# Reading a nanobody interface, one substitution at a time

The target is an MmcQ/YjbR family DNA-binding protein from Chitinophagaceae.

Target sequence: MVTAENAKAIALSLPETGEQRHFNRTAFTVKKKIFATLSFEDKTLNLKFTPEAQFIFCPPGSDIIFAIPNGWGRQGWTTINLDKASKKLVMDALKEAYRIRVAK

Starting nanobody, numbered sequentially along its chain: QVQLQESGGGLVQPGGSLRLSCAASGFTLSDASMSWVRQAPGEGREWVSDIYPRDGRIFYADSVKGRFTIARDNVKNTLYLLMDSLKSDDTAVYYCAREETEDPDVPTGFPEHWGQGTQVTVSS

The predicted pose of the binder on its target:
């Protein structure tokens, strides 16, 4: 279990990250591009992965970390349920989404 | 004020074709992420196809790829799902759904607006 406050702290600990509003979610940016969003209400983290990273992070049938079940998921967008996730998973996932965004 | 109304469902034999329509009002279709979502009795929702704002990126579920076509008519503000080679597994209520978009490359969560649905039944 990871609190939304902890997830936010982890995201903002990454170099040169910022935050902005994205509807009712907090969005995390690097190079002025969003790599993740967080809902305090739903306790979910959405992260932009490559298809390869998504495959590695998301076991079949997981309710902890999974591709968004629509076209967003097919574009690499992935959800973590913070109520069920370990801190290590959240840290690793945020670092990977960050790395992917910085590499572009 | 946003309204979505599906039509075009019905009873069809396996191998048959149907065209579903979703008449939209209260917004411009090309400004929103639009989806066809189906739900069979006792099953969860399945996103069948999606079309995204502006450039019209299109995605299909593997179960319908090659058989279904999503299209939008911006003049009539109407979304279509052309269904060919229908199978019994395609039997479901089909919904049109809208996700509001500020950034066309970032999801907002999940659709805020849904139509009432149209029943498609495929049986011999």
């Amino acid at each position: 279990m990871v609190t939304a406050e902890n997830a936010k702290a982890i995201a903002l600990s990454l170099p040169e990250t910022g935050e902005q509003r994205h509807f009712n979610r907090t969005a995390f940016t690097v190079k002025k591009k969003i790599f993740a969003t967080l809902s305090f209400e739903d306790k979910t983290l959405n992260l932009k992965f490559t298809p390869e990273a998504q495959f590695i992070f998301c076991p079949p049938g997981s309710d902890i970390i999974f591709a968004i079940p629509n076209g967003w998921g097919r574009q690499g967008w992935t959800t973590i349920n913070l109520d069920k996730a370990s801190k290590k998973l959240v840290m690793d996932a945020l670092k990977e989404a960050y790395r992917i965004r910085v590499a572009k | 004020q946003v309204q979505l109304q599906e039509s075009g469902g019905g009873l069809v034999q396996p191998g048959g074709s149907l065209r579903l329509s979703c008449a939209a009002s209260g917004f411009t279709l090309s400004d929103a992420s639009m989806s066809w979502v189906r739900q069979a009795p006792g099953e969860g929702r399945e996103w069948v196809s999606d079309i995204y704002p502006r450039d019209g990126r299109i995605f299909y579920a593997d179960s319908v790829k090659g058989r279904f076509t999503i299209a939008r008519d911006n003049v009539k503000n109407t979304l279509y799902l052309l269904m060919d080679s229908l199978k019994s597994d395609d039997t479901a209520v089909y919904y049109c759904a809208r996700e509001e978009t500020e950034d066309p490359d970032v999801p907002t969560g999940f659709p805020e607006h849904w139509g009432q649905g149209t029943q498609v039944t495929v049986s011999s």

Every structure and binding effect described here is computed, and none has been measured.

## 1. Leucine in place of Phe59

The binder's Phe59, in CDR2, rests against the target's helical residues Gly71, Arg74 and Gln75. Can leucine do the same job?

Predicted affinity is far lower than for the starting design, which remains the reference, meaning the best design so far. No reliable bound arrangement emerges, so new contacts cannot be read. A flat aromatic ring probably covers this surface better than a smaller, branched side chain.

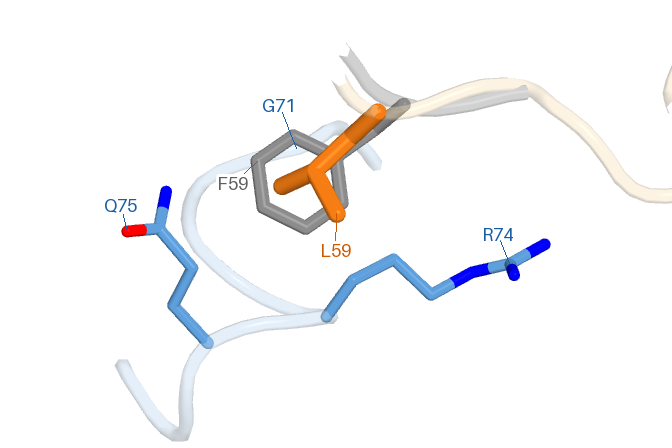
Leucine (orange) in place of the binder's Phe59 (gray), with target residues Gly71, Arg74 and Gln75 in blue. These views use one predicted model apiece and draw its polar contacts as dashes; only those that persist from model to model count as bonds in the text.

## 2. Leucine in place of Tyr52

Also in CDR2, Tyr52 lies against the target's Gly71 and Trp72 and hydrogen-bonds to their backbone. What happens with leucine here?

This variant has lower predicted affinity, and the reference stands. Leu52 only grazes the target's Trp72 and Gln75, while the binder's Pro107 loses contact with target Ile68. Leucine has neither a ring nor a hydroxyl, so the cost likely reflects both poorer packing and missing hydrogen bonds.

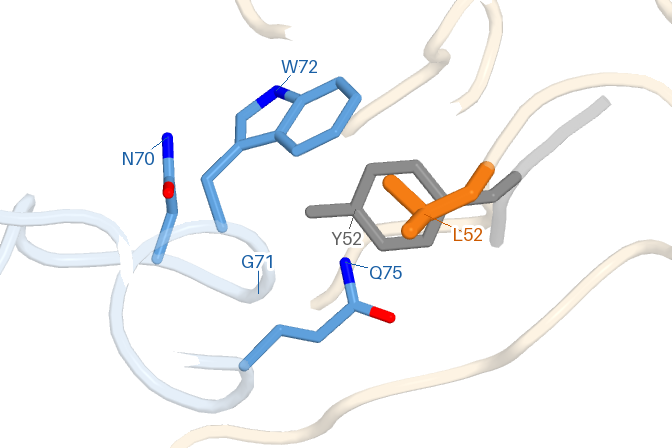
Leucine in place of Tyr52, beside the target's Asn70, Gly71, Trp72 and Gln75.

## 3. Isoleucine in place of Tyr52

The reference still has Tyr52, packed and hydrogen-bonded against the target's Gly71 and Trp72. How does isoleucine, which branches nearer the backbone than leucine, fare?

Predicted affinity is much lower, and tyrosine stays. The complex cannot be modelled with confidence. Taken with the previous step, this suggests that hydrophobic bulk alone cannot replace a ring tipped with a polar group.

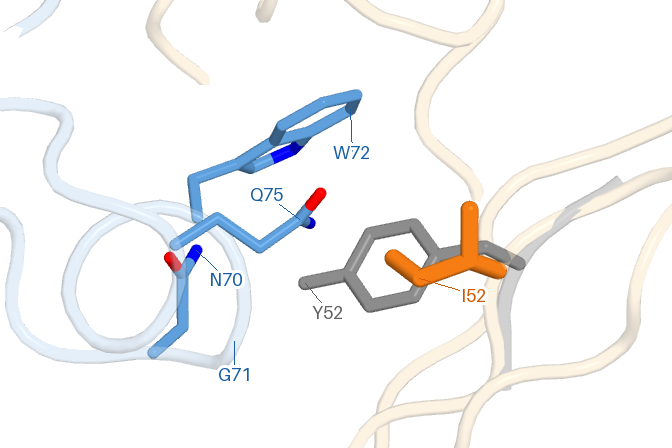
Isoleucine in place of Tyr52, with the target's Asn70, Gly71, Trp72 and Gln75.

## 4. Serine in place of Pro107

In CDR3, Pro107 nestles among the target's Ile68, Trp72 and Trp77, and its backbone hydrogen-bonds to target His22. Does a small, polar serine suit this spot?

The substitution leaves predicted affinity far lower and is set aside. With no dependable placement of the binder, the reason is an inference: serine loosens the loop and brings a hydroxyl into largely nonpolar surroundings.

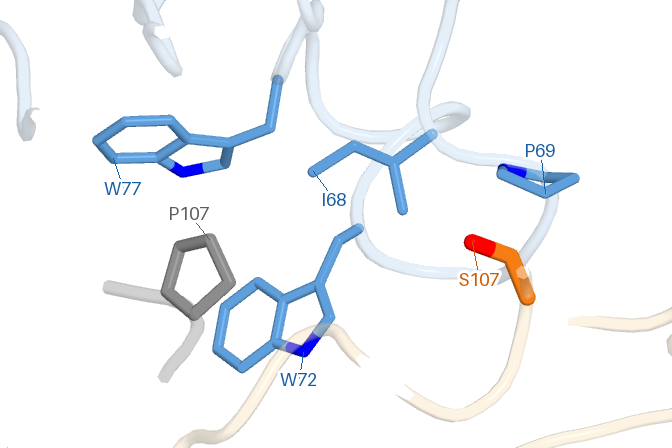
Serine in place of Pro107, overlaid on the reference pose near the target's Ile68, Trp72 and Trp77.

## 5. Asparagine in place of Pro107

Asparagine is larger than serine, and its amide can both donate and accept hydrogen bonds. What does it do where Pro107 meets the target's Ile68, Trp72 and Trp77?

Again predicted affinity is far lower, so the reference is unchanged. How this variant would sit is uncertain. Burying an amide means stripping away its water, a cost these hydrophobic neighbours probably cannot repay.

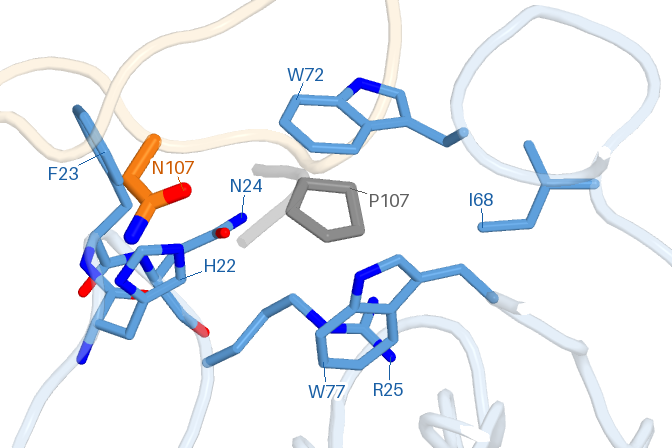
Asparagine in place of Pro107, overlaid on the reference pose near the target's His22, Ile68, Trp72 and Trp77.

## 6. Methionine in place of Pro107

Methionine is nonpolar and flexible, and often lies against aromatic rings. Can it take over Pro107's contacts with the target's Ile68, Trp72 and Trp77?

Its predicted affinity is much lower than the reference's, and proline is kept. No trustworthy complex is available to inspect. Polarity seems not to be the whole story, as proline's compact shape or its restraint on the backbone may matter too.

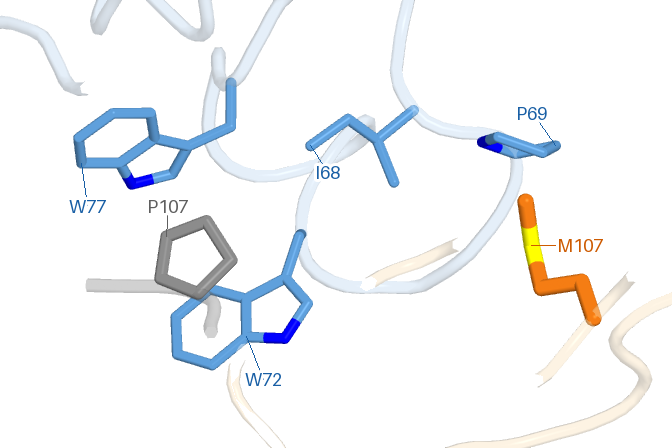
Methionine in place of Pro107, overlaid on the reference pose with the target's Ile68, Pro69, Trp72 and Trp77.

## 7. Phenylalanine in place of Pro107

The ring of the binder's Pro107 touches the target's aromatic Trp72 and Trp77, along with Ile68. What if it gives way to the aromatic ring of phenylalanine?

Predicted affinity comes out far lower, leaving the reference as it is. The binding geometry is unresolved, but phenylalanine is plausibly too large for the space, and it cannot constrain the backbone as proline does.

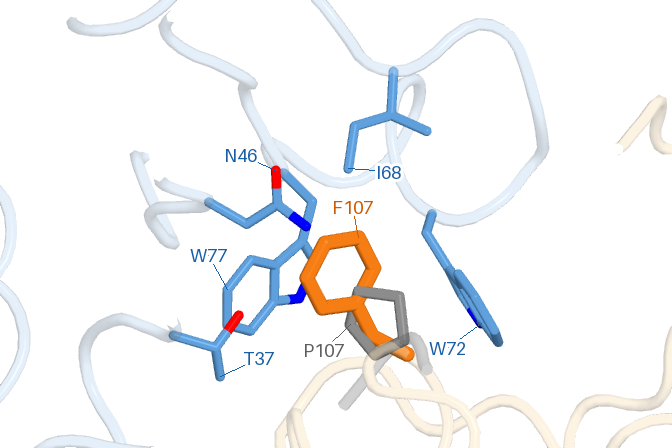
Phenylalanine in place of Pro107, among the target's Thr37, Asn46, Ile68, Trp72 and Trp77.

## 8. Proline in place of Glu102

Earlier in CDR3, Glu102 leans on Phe23, in a loop of the target. What comes of trading this flexible, charged residue for proline?

Predicted affinity is higher, and the variant becomes the reference. Pro102 touches the same Phe23, so a new partner does not explain the gain. Its nonpolar ring may suit the aromatic surface better, and may help hold CDR3 in a shape ready to bind.

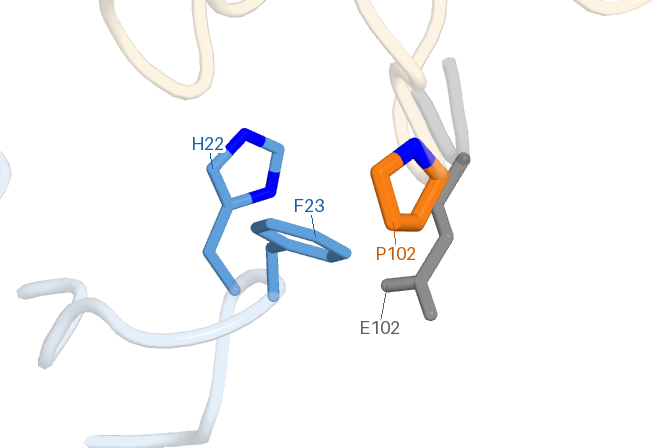
Proline in place of Glu102, next to the target's His22 and Phe23.

## 9. Histidine in place of Val106

In this reference, Val106 of CDR3 fits against the target's strand residues His22, Ile34 and Trp77, with a backbone hydrogen bond to His22. How does histidine compare?

It gives far lower predicted affinity, so valine remains. The modelled complex is too uncertain to supply contacts. A larger, more polar ring probably fits poorly where a compact hydrophobic group sat, and could pull the backbone away from its partner.

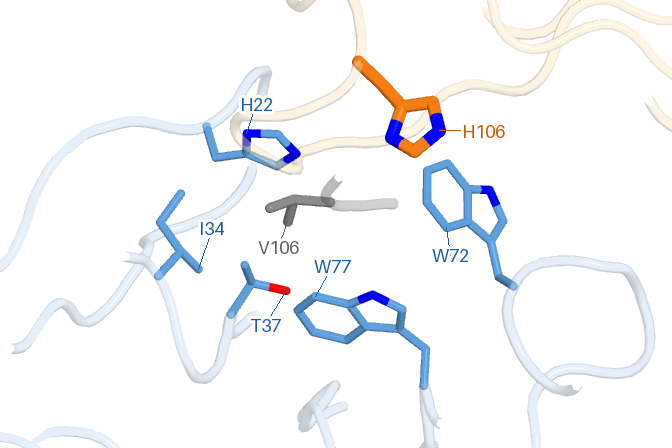
Histidine in place of Val106, overlaid on the reference pose near the target's His22, Ile34 and Trp77.

## 10. Valine in place of Pro107

Valine is nonpolar and close to proline in size. Is that what the binder's position 107 needs against the target's Ile68, Trp72 and Trp77?

Predicted affinity is much lower, and Pro107 is retained. This variant also lacks a convincing bound structure. Since polar, flexible, bulky and compact replacements all fare badly, the likely requirement is proline's own ring, with the backbone shape it imposes.

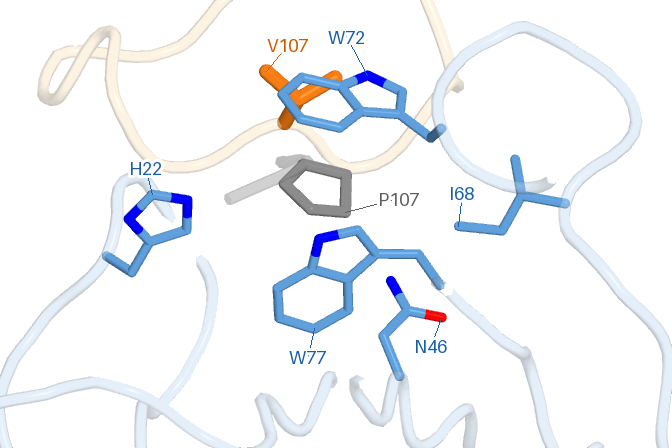
Valine in place of Pro107, overlaid on the reference pose with the target's His22, Ile68, Trp72 and Trp77.

## 11. Tyrosine in place of Glu100

Glu100 is an acidic CDR3 residue lying against the target's Phe23. What does tyrosine change here?

Predicted affinity is far higher, and Tyr100 joins Pro102 in the new reference. Yet the tyrosine makes no consistent contact with the target. Elsewhere, the binder's framework Trp47 gains packing against target Gly71 and Arg74, while the binder's Tyr52 loses its hydrogen bond to the Gly71 backbone.

These shifts do not clearly explain so large a gain. Removing a charge or adding a ring may reshape CDR3 and let the whole binder settle differently.

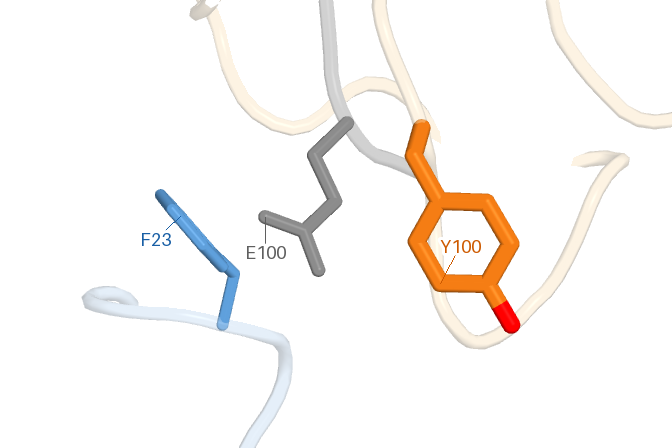
Tyrosine in place of Glu100, shown with the target's Phe23.

## 12. Tyrosine in place of Pro111

Pro111, late in CDR3, has no lasting contact with the target. Does a tyrosine there make a difference?

The result is higher predicted affinity, so the reference now carries Tyr111 as well. The new residue hydrogen-bonds to Asn70 in a target loop, and the binder's Tyr100 and Phe110 both come to rest on target Phe23. Tyrosine's reach probably supplies the bond, while releasing proline's constraint may let nearby rings move into position.

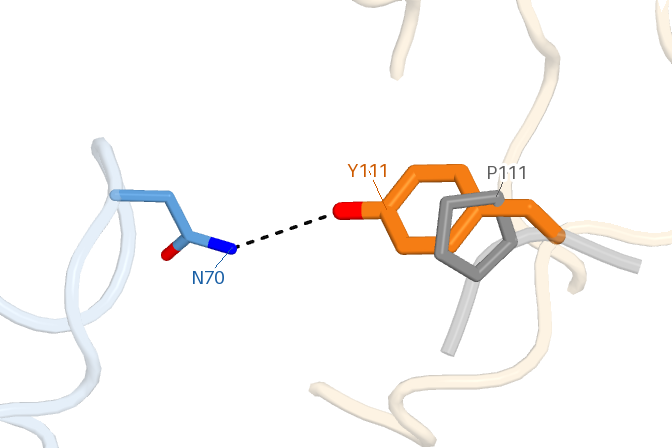
Tyrosine in place of Pro111, shown with the target's Asn70.

## 13. Glutamate in place of Thr108

The binder's Thr108, in CDR3, now sits against the target's His22 and Phe23. How is a longer, negatively charged glutamate received?

Predicted affinity is far lower, and the reference keeps threonine. No bound position can be assigned reliably. Glutamate may crowd these rings, or bury its charge beside Phe23 without adequate compensation.

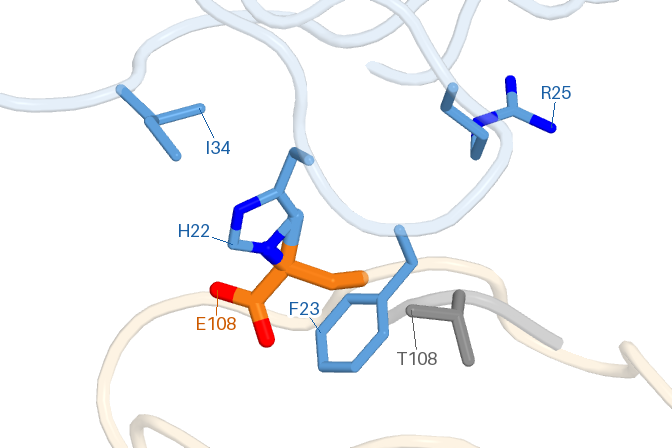
Glutamate in place of Thr108, near the target's His22, Phe23, Arg25 and Ile34.

## 14. Aspartate in place of Tyr111

The binder's Tyr111 hydrogen-bonds to the target's Asn70. Can aspartate, a common partner for asparagine, fill that role?

With aspartate, predicted affinity is much lower, so Tyr111 stays. The variant yields no credible docked arrangement. Aspartate may be too short to reach Asn70, but proline lacked that bond too and still allowed a defined complex, so the added charge is a likely further burden.

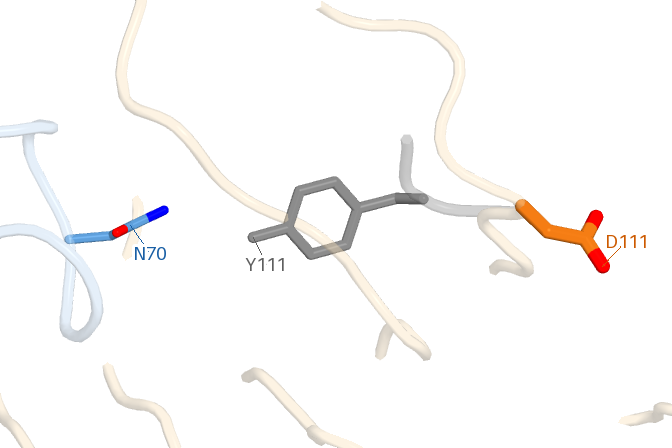
Aspartate in place of Tyr111, overlaid on the reference pose with the target's Asn70.

## 15. Lysine in place of Pro102

In the current reference, Pro102 of CDR3 touches both His22 and Phe23 of the target. This position began with a negative charge, so what does a positive one do?

Lysine has lower predicted affinity and is not carried forward. It keeps the contact with His22 but loses Phe23, and the binder's Pro107 parts from target Ile68. Proline outranks both glutamate and lysine, which points to a preference for a rigid, nonpolar residue over a flexible one of either charge.

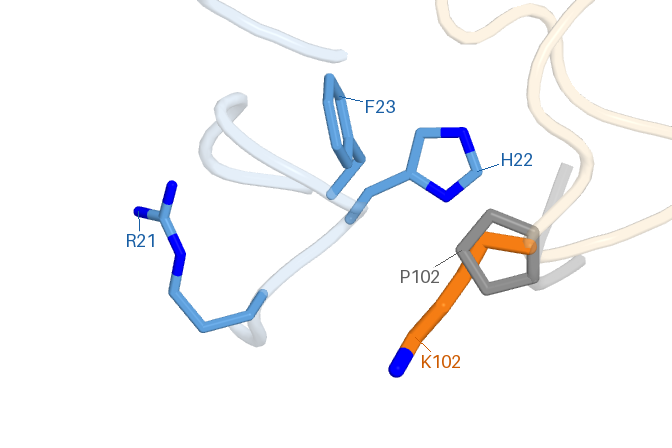
Lysine in place of Pro102, beside the target's Arg21, His22 and Phe23.

## 16. Methionine in place of Phe110

Phe110 in CDR3 meets the target's Phe23. Will methionine, hydrophobic and of broadly similar bulk, serve equally?

Predicted affinity is lower, and phenylalanine is retained. Met110 still lies against Phe23, so the contacts alone do not account for the difference. A rigid aromatic ring probably pairs with Phe23 more favorably than a flexible chain does.

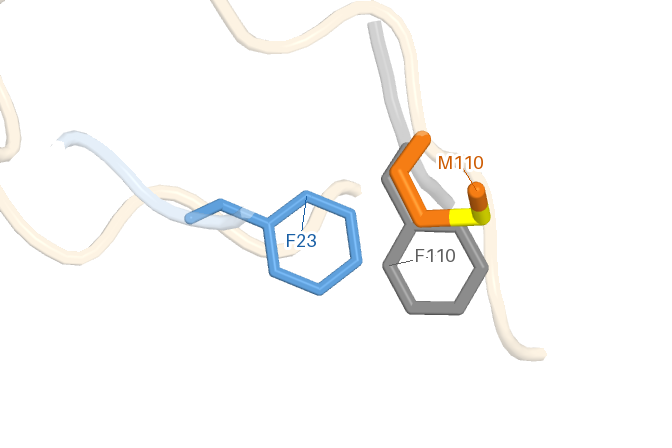
Methionine in place of Phe110, shown with the target's Phe23.

## What this target wants from a binder

The best design of the series has tyrosine in place of Glu100, proline in place of Glu102 and tyrosine in place of Pro111. Its predicted affinity is far higher than the starting design's, and its interface is modelled with confidence.

Final sequence: QVQLQESGGGLVQPGGSLRLSCAASGFTLSDASMSWVRQAPGEGREWVSDIYPRDGRIFYADSVKGRFTIARDNVKNTLYLLMDSLKSDDTAVYYCAREYTPDPDVPTGFYEHWGQGTQVTVSS

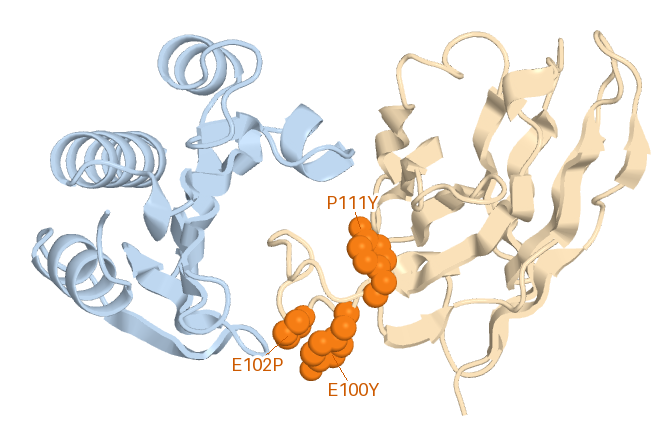
The whole final complex, with the target in pale blue, the binder in pale orange and the side chains that differ from the start as orange spheres.

At the target's helical residues Gly71, Trp72, Arg74 and Gln75, the predictions favor aromatic side chains in CDR2: Phe59 for packing, and Tyr52 for packing plus hydrogen bonding to the backbone. The binder's Trp47, Asp50, Arg57, Tyr60 and Glu99 also contact this patch, and its Asp62 forms a salt bridge with target Arg74, though none of these is varied here.

Around the target's Trp77 and His22, they favor the compact, nonpolar CDR3 pair Val106 and Pro107, whose backbones hydrogen-bond to His22. Around target Phe23, they favor an uncharged surround from the binder: aromatic Tyr100 and Phe110, rigid Pro102 and small Thr108. At binder position 111, they favor a tyrosine that reaches target Asn70.

The substitutions to avoid, by these predictions, are aliphatic side chains at binder positions 52, 59 and 110, a larger polar residue at 106, replacement of the proline at 107, and charged residues at 100, 102, 108 or 111, where the evidence mostly concerns negative charge.